The site on this TIGR00725 family protein poses a problem of mixed chemistry. Its largely helical surface sets leucine, valine and phenylalanine among arginines, a lysine and a few acids, so a binder must cover hydrophobic side chains without stranding the charges beside them. Here the binder is a nanobody, numbered sequentially along its chain. Every structure and binding verdict below comes from computation, not experiment.

Target: MAGNASKVYIGVIGSNECSKDVYDAAREAGRCLARLGAIVITGGRGGVMEAVSLGVSECDGMCIGILPGLDRSEGNTYQTLSILTGIGAARNSIIVASSHAILAISGGYGTLSEIGLALKGKVPVVGVNTWRIEAPGGKIENGVMFEHYTDAVEGAKAAFRLGLVRAQRKCGFV

Starting nanobody: QVQLVETGGGLVQPGGSLRLSCTASGFISDDDVMTWYRQAPGKQRELVAVINVEEDYRNYTDSVRGRFTISRDNTKNMVYLQMNSLKPEDTAVYYCNVLDIDSWGQGTQVTVSS

In silico complex, binder last:
Amino acid sequence: MAGNASKVYIGVIGSNECSKDVYDAAREAGRCLARLGAIVITGGRGGVMEAVSLGVSECDGMCIGILPGLDRSEGNTYQTLSILTGIGAARNSIIVASSHAILAISGGYGTLSEIGLALKGKVPVVGVNTWRIEAPGGKIENGVMFEHYTDAVEGAKAAFRLGLVRAQRKCGFV
Amino acid sequence: QVQLVETGGGLVQPGGSLRLSCTASGFISDDDVMTWYRQAPGKQRELVAVINVEEDYRNYTDSVRGRFTISRDNTKNMVYLQMNSLKPEDTAVYYCNVLDIDSWGQGTQVTVSS
Repeated sequence: MAGNASKVYIGVIGSNECSKDVYDAAREAGRCLARLGAIVITGGRGGVMEAVSLGVSECDGMCIGILPGLDRSEGNTYQTLSILTGIGAARNSIIVASSHAILAISGGYGTLSEIGLALKGKVPVVGVNTWRIEAPGGKIENGVMFEHYTDAVEGAKAAFRLGLVRAQRKCGFV
Repeated sequence: QVQLVETGGGLVQPGGSLRLSCTASGFISDDDVMTWYRQAPGKQRELVAVINVEEDYRNYTDSVRGRFTISRDNTKNMVYLQMNSLKPEDTAVYYCNVLDIDSWGQGTQVTVSS
């Protein structure tokens, strides 16, 4: 067996527009994930999605964009490949379902909705300067991890670690 | 507190081989990812190889893929880096670490020179 049997898929989510500081942080997270050998999945557009795609490309990594529309030219130019869906924001469920862990960097309500999809699907989430979610009664749900960081590279390392654990369960169809 | 000590560096001719060892003392979690990094003079430290505790995931930077092999001996709490077909570009101080730890030991010098 010469190939990598345990591929680790990390979804990176965040806003379609972001400040320079957030952009630079997402770019460094992308480099980190690529160097670790992760396959990165994003929504394929701008902002955080573009920054992380750029970082992955700078380290010759694999970055897959799951686009909301039917026109590939609407995606950023740094992705290794893109998949058109035509289902708009609903494609966020494809991003989450395809990921072993989610790295959420800053972001607004779109990012919050993706975090919710991940938690519902029991996909661990690592947040970097993003939403903190308190369940009714003041606690996070059992069985799903939602770790919080202020540094994007440390968040990326954590997301990779959590994703690797999930990938290794080898039960992908249970 | 995890303490990591690197050994096995030295001077070798191009095309030669070296095996680096990393002895870990302290607790290593089943979820931890062990790493080798290197730093050439005047350059930033770069990731070279990773291995998880259960040894079913390994990855390498492109410049060493096919030449270097990372491995682990869980019974001795050791991590190894077998370096074959060494090139002058591989000259650096090599460091062993756990992925989530941002403190570094002294490393071990590898020099590839004719």

At the start, the binder's CDR2 meets target S6, V8, R35, L36, F160, L164 and Q168. CDR1 reaches target V165, CDR3 reaches L36, K157 and R161, and framework L47 rests on target R35 and L36. Each trial mutates the best binder so far, called the reference.

## Trial 1: E55→G

Binder E55, in CDR2, has no lasting contact with the target. The predicted grip of the E55→G variant tightens, and it becomes the reference. Glycine makes no contact either, so any benefit is probably indirect, perhaps from a loop that turns more easily.

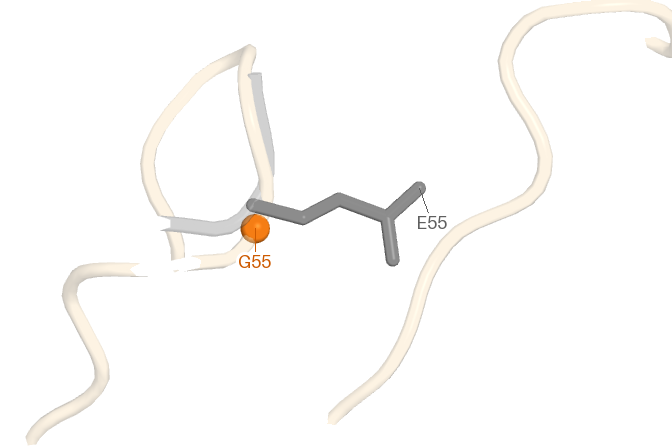
E55→G, with no target residue near enough to draw; close-ups show old side chains in gray, new ones in orange and target residues in blue. Only one of the repeated predictions is pictured each time, with dashes for its possible hydrogen bonds; the discussion ignores those that don't recur across predictions.

## Trial 2: Y57→S/L99→G

Binder Y57, in CDR2, lies against target A5, V8, F160 and L164 and hydrogen-bonds to the L36 backbone. L99, in CDR3, rests on target L36 and K157. Scoring of Y57→S/L99→G places its predicted binding far below the reference. No reliable pose emerges. Both mutations remove hydrophobic bulk, a likely cause, though their shares cannot be separated.

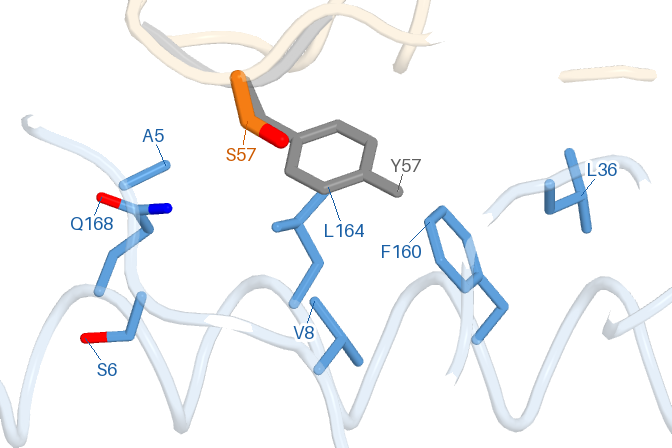
Y57→S overlaid on the reference pose, near target V8, L36, F160 and L164.

## Trial 3: E54→S/I101→K

Neither E54 in CDR2 nor I101 in CDR3 touches the target steadily. The E54→S/I101→K mutant is predicted to bind more avidly than the reference, and both mutations carry forward. S54 grazes target Q168, K101 stays free, and binder D100 gains contact with target K157. A subtle adjustment of either loop could be responsible.

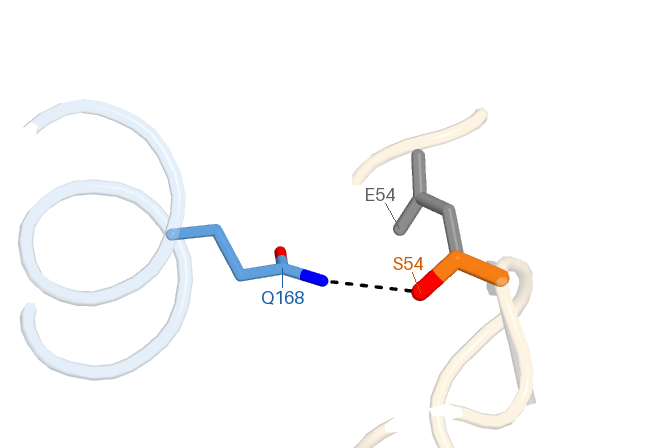
E54→S beside target Q168.

## Trial 4: N59→W/D100→G

Binder N59, in CDR2, hydrogen-bonds to the target R35 backbone and touches L36. D100, in CDR3, lies against target K157 and R161, forming a salt bridge with the latter. The N59→W/D100→G variant is expected to bind far less tightly than the reference. Its placement is uncertain. Tryptophan may crowd the target backbone, while glycine offers R161 no side chain to pair with.

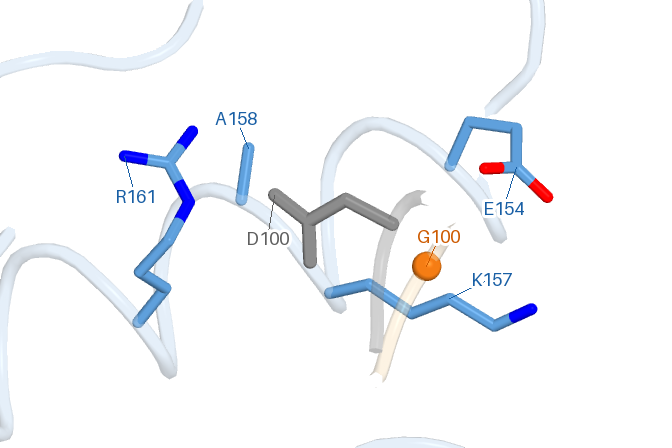
D100→G overlaid on the reference pose, near target K157 and R161.

## Trial 5: S54→T/Y57→H

Binder S54 only brushes target Q168, while Y57 covers V8, F160 and L164 and bonds to the L36 backbone. Edited by S54→T/Y57→H, the binder is predicted to hold much less strongly. The model finds no convincing complex. Histidine is shorter and more polar than tyrosine and may not span the patch, although threonine could contribute.

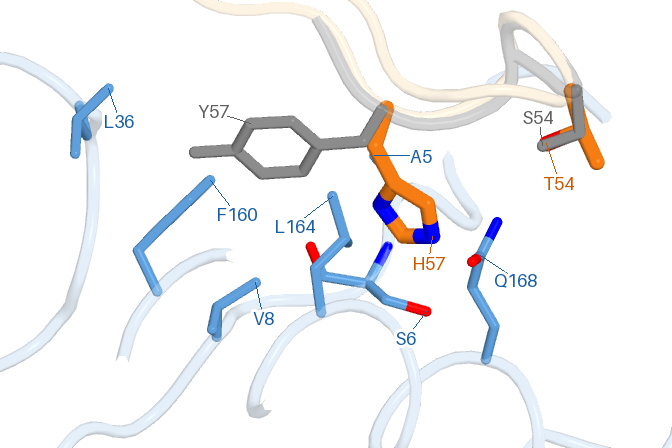
Y57→H and S54→T overlaid on the reference pose, near target V8, L36, F160, L164 and Q168.

## Trial 6: D31→E/V53→Y

Binder D31, in CDR1, rests on target V165, and V53, in CDR2, has no steady partner. The modelled grip of D31→E/V53→Y tightens, making this the new reference. E31 keeps V165 and forms a salt bridge with target R169, plausibly through its extra methylene. Y53 makes no lasting contact, but an indirect contribution remains possible.

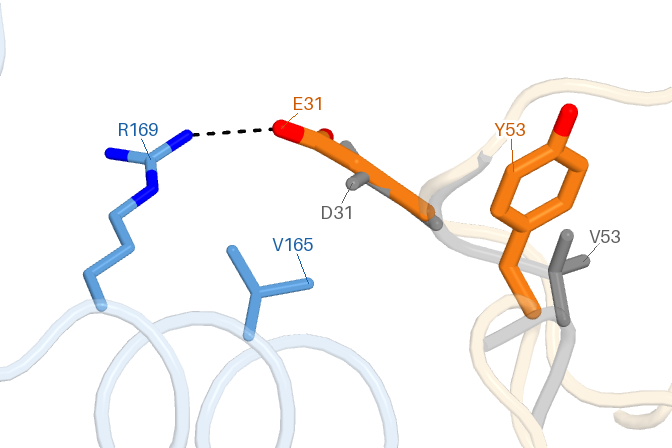
D31→E and V53→Y, with target V165 and R169.

## Trial 7: D56→I/N59→D

Binder D56, in CDR2, skims target A5 and Q168, and N59 bonds to the R35 backbone beside L36. Scoring puts the predicted binding of D56→I/N59→D well below the reference, by a large margin. No dependable pose results. Aspartate cannot donate a hydrogen bond as asparagine does, which would matter opposite a backbone carbonyl, but I56 may also be at fault.

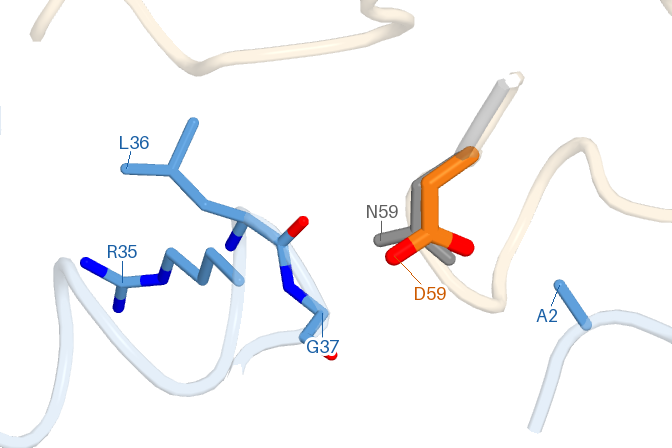
N59→D overlaid on the reference pose, near target R35, L36 and G37.

## Trial 8: Y57→R

Binder Y57 combines a hydrogen bond to the target L36 backbone with packing against V8, F160 and L164. The Y57→R mutant is expected to bind far less avidly than the reference. It cannot be placed with confidence. This single mutation isolates position 57, and suggests that a flexible, charged chain cannot replace an aromatic ring on this hydrophobic patch.

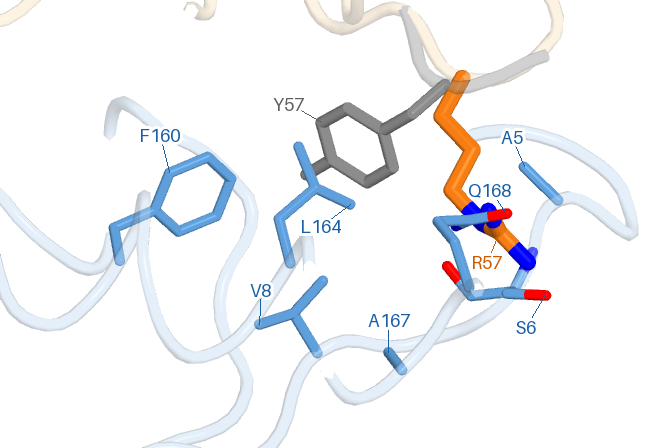
Y57→R overlaid on the reference pose, near target V8, F160 and L164.

## Trial 9: E31→L/V50→W

Binder E31 touches target V165 and pairs with R169, while V50 lightly contacts target L36. The E31→L/V50→W variant is predicted to bind much less tightly than the reference. Its orientation is unresolved. Leucine gives up the charge pair, and tryptophan may be too large for the space beside L36.

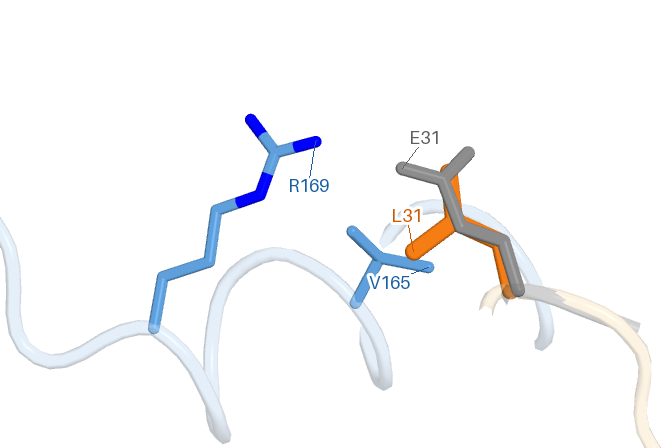
E31→L overlaid on the reference pose, near target V165 and R169.

## Trial 10: E31→Q

Binder E31 supplies both packing on target V165 and the salt bridge to R169. With E31→Q, the binder is predicted to hold about as strongly, and the reference stays. Q31 retains V165 but loses the bridge. That charge pair therefore seems dispensable, and is a doubtful explanation for the gain in trial 6.

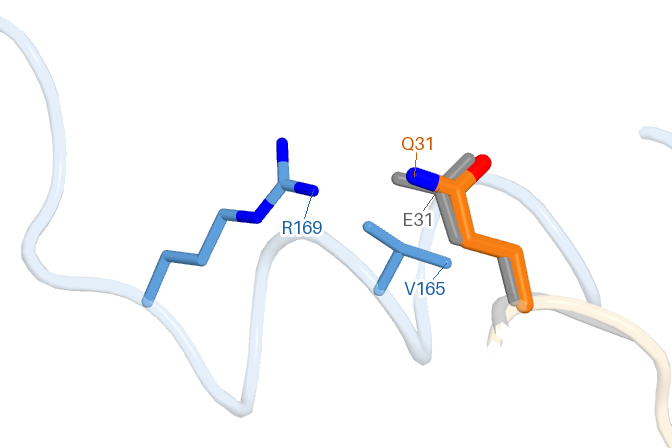
E31→Q with target V165 and R169.

## Trial 11: L99→K

Binder L99 sits against target L36 and K157. The computed grip of the L99→K variant loosens sharply. No trustworthy pose is found. Lysine would bring a positive charge close to target K157 and R161 while giving up leucine's branched shape, both plausible penalties.

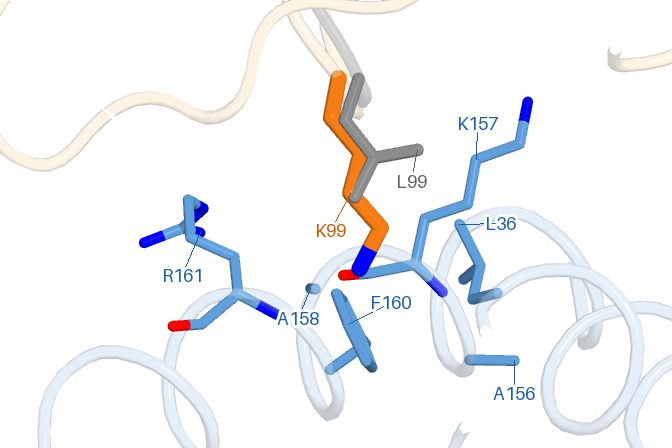
L99→K overlaid on the reference pose, near target L36, K157 and R161.

## Trial 12: I28→L

Binder I28, in CDR1, makes no steady target contact. Scoring of I28→L places its predicted binding roughly level with the reference, and it is not adopted. L28 also stays clear, as might be expected of a conservative swap outside the interface. Binder N59 gains a hydrogen bond to the target L36 backbone without evident benefit.

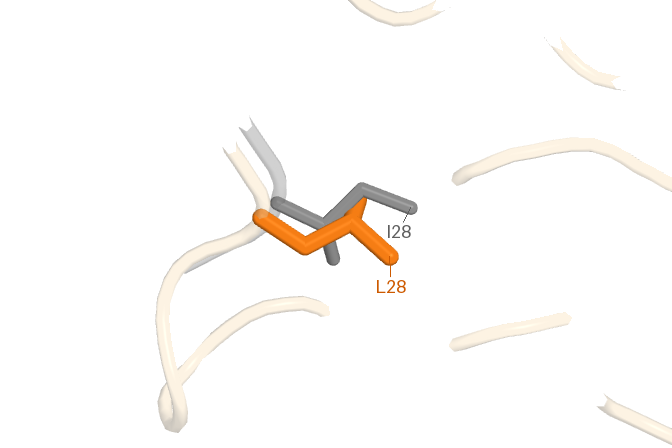
I28→L, with no target residue near enough to draw.

## Trial 13: D56→A/D100→F

Binder D56 grazes target A5 and Q168, while D100 touches K157 and forms its salt bridge with R161. The D56→A/D100→F mutant is predicted to bind less avidly than the reference. A56 makes a backbone-to-backbone hydrogen bond with target A5. F100 lies against R161 but loses the bridge and the K157 contact, which may outweigh the new bond.

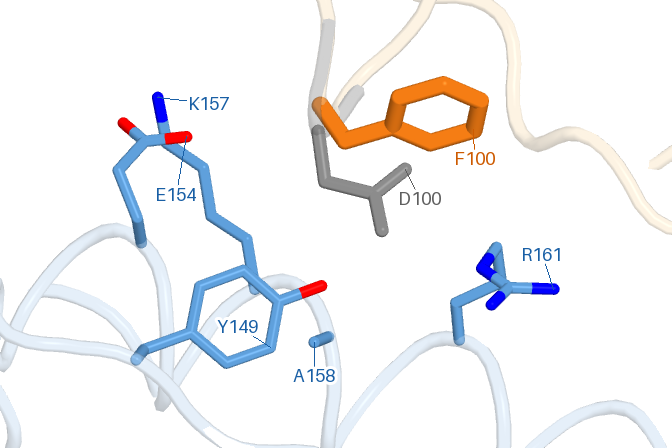
D100→F among target Y149, K157, A158 and R161.

## Trial 14: E31→D/D100→Q

Each binder acid pairs with a target arginine: E31 with R169, beside V165, and D100 with R161, beside K157. The E31→D/D100→Q variant is expected to bind about as well as the reference, which stays in place. Both salt bridges vanish, although D31 keeps V165. Q100 hydrogen-bonds to target Y149 and R161 and touches K157 and A158. Binder V33 also gains target F160, and Y57 bonds to the target G37 backbone. Neutral contacts apparently make up for the lost charge pairs.

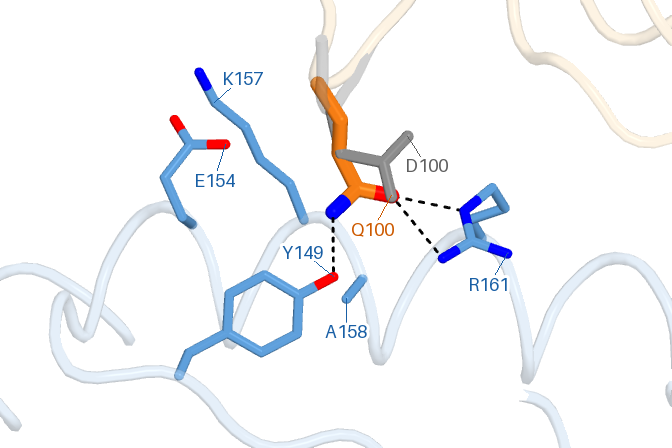
D100→Q among target Y149, K157, A158 and R161.

## Trial 15: L99→I

Binder L99 nestles against target L36 and K157. Edited by L99→I, the binder is predicted to hold far less strongly. Yet I99 keeps both partners and adds target F160, and binder N59 gains a bond to the target L36 backbone. The contacts do not explain the drop; branching nearer the backbone may strain CDR3.

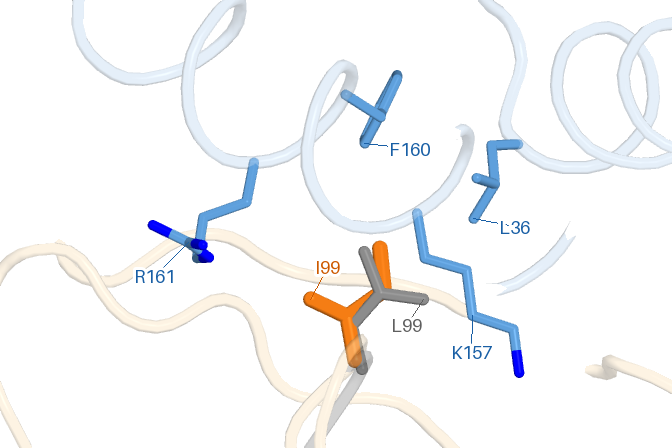
L99→I with target L36, K157, F160 and R161.

## Trial 16: V33→S

Binder V33, in CDR1, only skims target R161 and L164. The predicted grip of the V33→S variant loosens greatly. The model settles on no credible pose. Such light contacts hardly account for this, so valine may also support the neighboring binder loops.

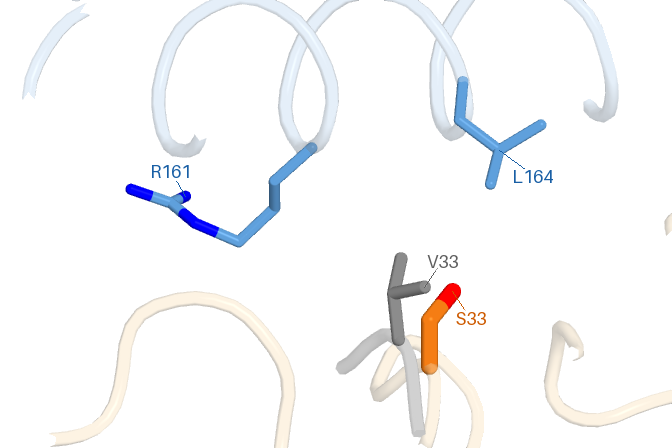
V33→S overlaid on the reference pose, near target R161 and L164.

## Trial 17: Y57→L/D100→Y

Binder Y57 covers target V8, F160 and L164 and bonds to the L36 backbone, while D100 engages K157 and R161. Scoring places the predicted binding of Y57→L/D100→Y far below the reference. The complex is poorly defined. Leucine lacks tyrosine's ring and hydroxyl, and Y100 trades a compact acid for bulk; either could be decisive.

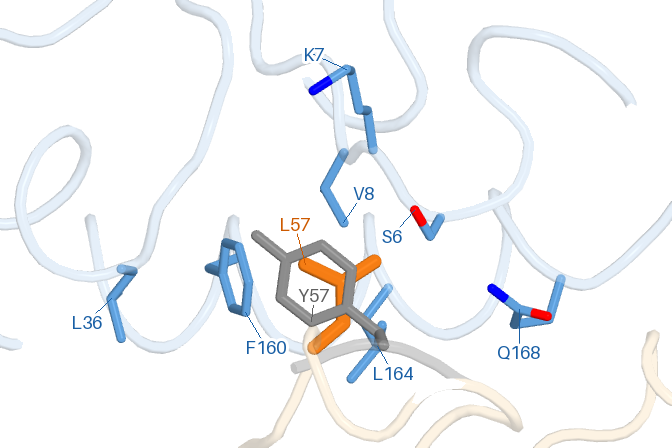
Y57→L overlaid on the reference pose, near target V8, L36, F160 and L164.

## Trial 18: E31→D/V33→F

Binder E31 meets target V165 and R169, and V33 brushes R161 and L164. The E31→D/V33→F mutant is predicted to bind much less avidly than the reference. The pose shifts: F33 lies against target L36, F160 and R161, and D31 moves to R161, making a backbone hydrogen bond. Binder L99 gains a backbone bond to target K157, and D100 pairs with target R35. Meanwhile binder L47, Y57 and N59 lose their respective links to target L36, V8 and the R35 backbone. Since earlier designs tolerate D31, the larger ring at 33 is the likelier cause.

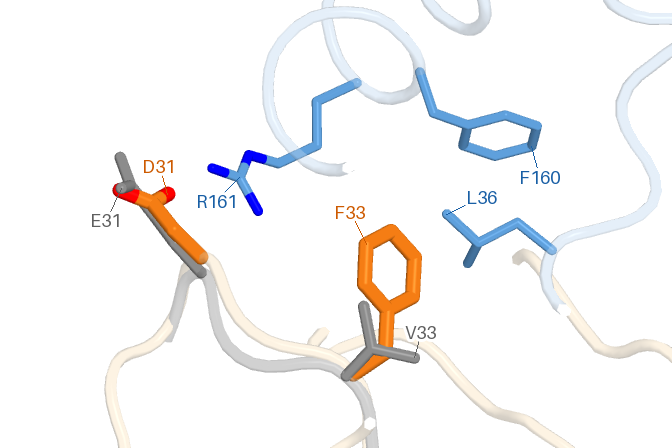
V33→F and E31→D near target L36, F160 and R161, with the reference binder overlaid on the new pose.

## What this target wants

The best design is the one from trial 6, carrying D31→E/V53→Y/E54→S/E55→G/I101→K. Its modelled interface is confident, and its predicted binding is far better than the starting nanobody's.

Final nanobody: QVQLVETGGGLVQPGGSLRLSCTASGFISDEDVMTWYRQAPGKQRELVAVINYSGDYRNYTDSVRGRFTISRDNTKNMVYLQMNSLKPEDTAVYYCNVLDKDSWGQGTQVTVSS

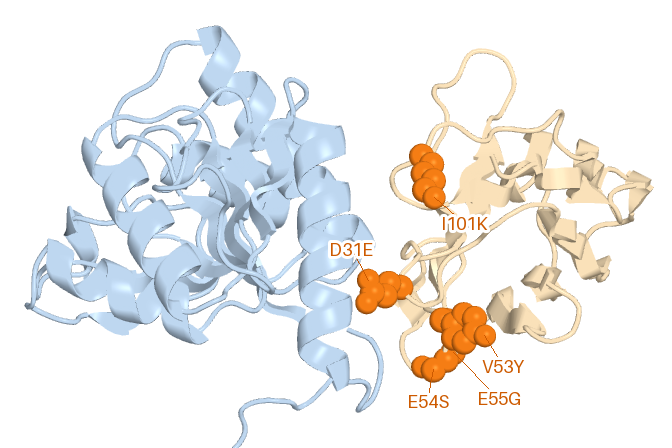
The whole final complex, with the target in pale blue, the binder in pale orange and side chains that differ from the start as orange spheres.

The predictions favor keeping the central contacts and adjusting their surroundings. Binder Y57 offers an aromatic ring to target V8, F160 and L164 and a hydrogen bond to the L36 backbone. Position 99 prefers leucine against target L36 and K157, and even isoleucine fares badly. Position 33 prefers the modest hydrophobic bulk of valine. A small hydrogen-bond donor at binder N59 appears to suit the target R35 backbone, though it is only changed alongside other mutations. Binder L47 and N52 also contact the target but go untested, as does the like-charge approach of binder D62 to target D60.

The polar positions look more forgiving. Glutamate or glutamine serves at binder 31 beside target V165, and aspartate, or apparently glutamine, serves at 100 opposite target R161. Neither salt bridge seems essential. The favored designs also drop the acids at binder 54 and 55, where any benefit is probably indirect.

The predictions argue against replacing Y57, placing a positive charge at 99, and shrinking or enlarging V33. Variants with new aromatic bulk at 50, 59 or 100 also fare poorly, though always with a second mutation. Extra contacts alone do not ensure better predicted binding.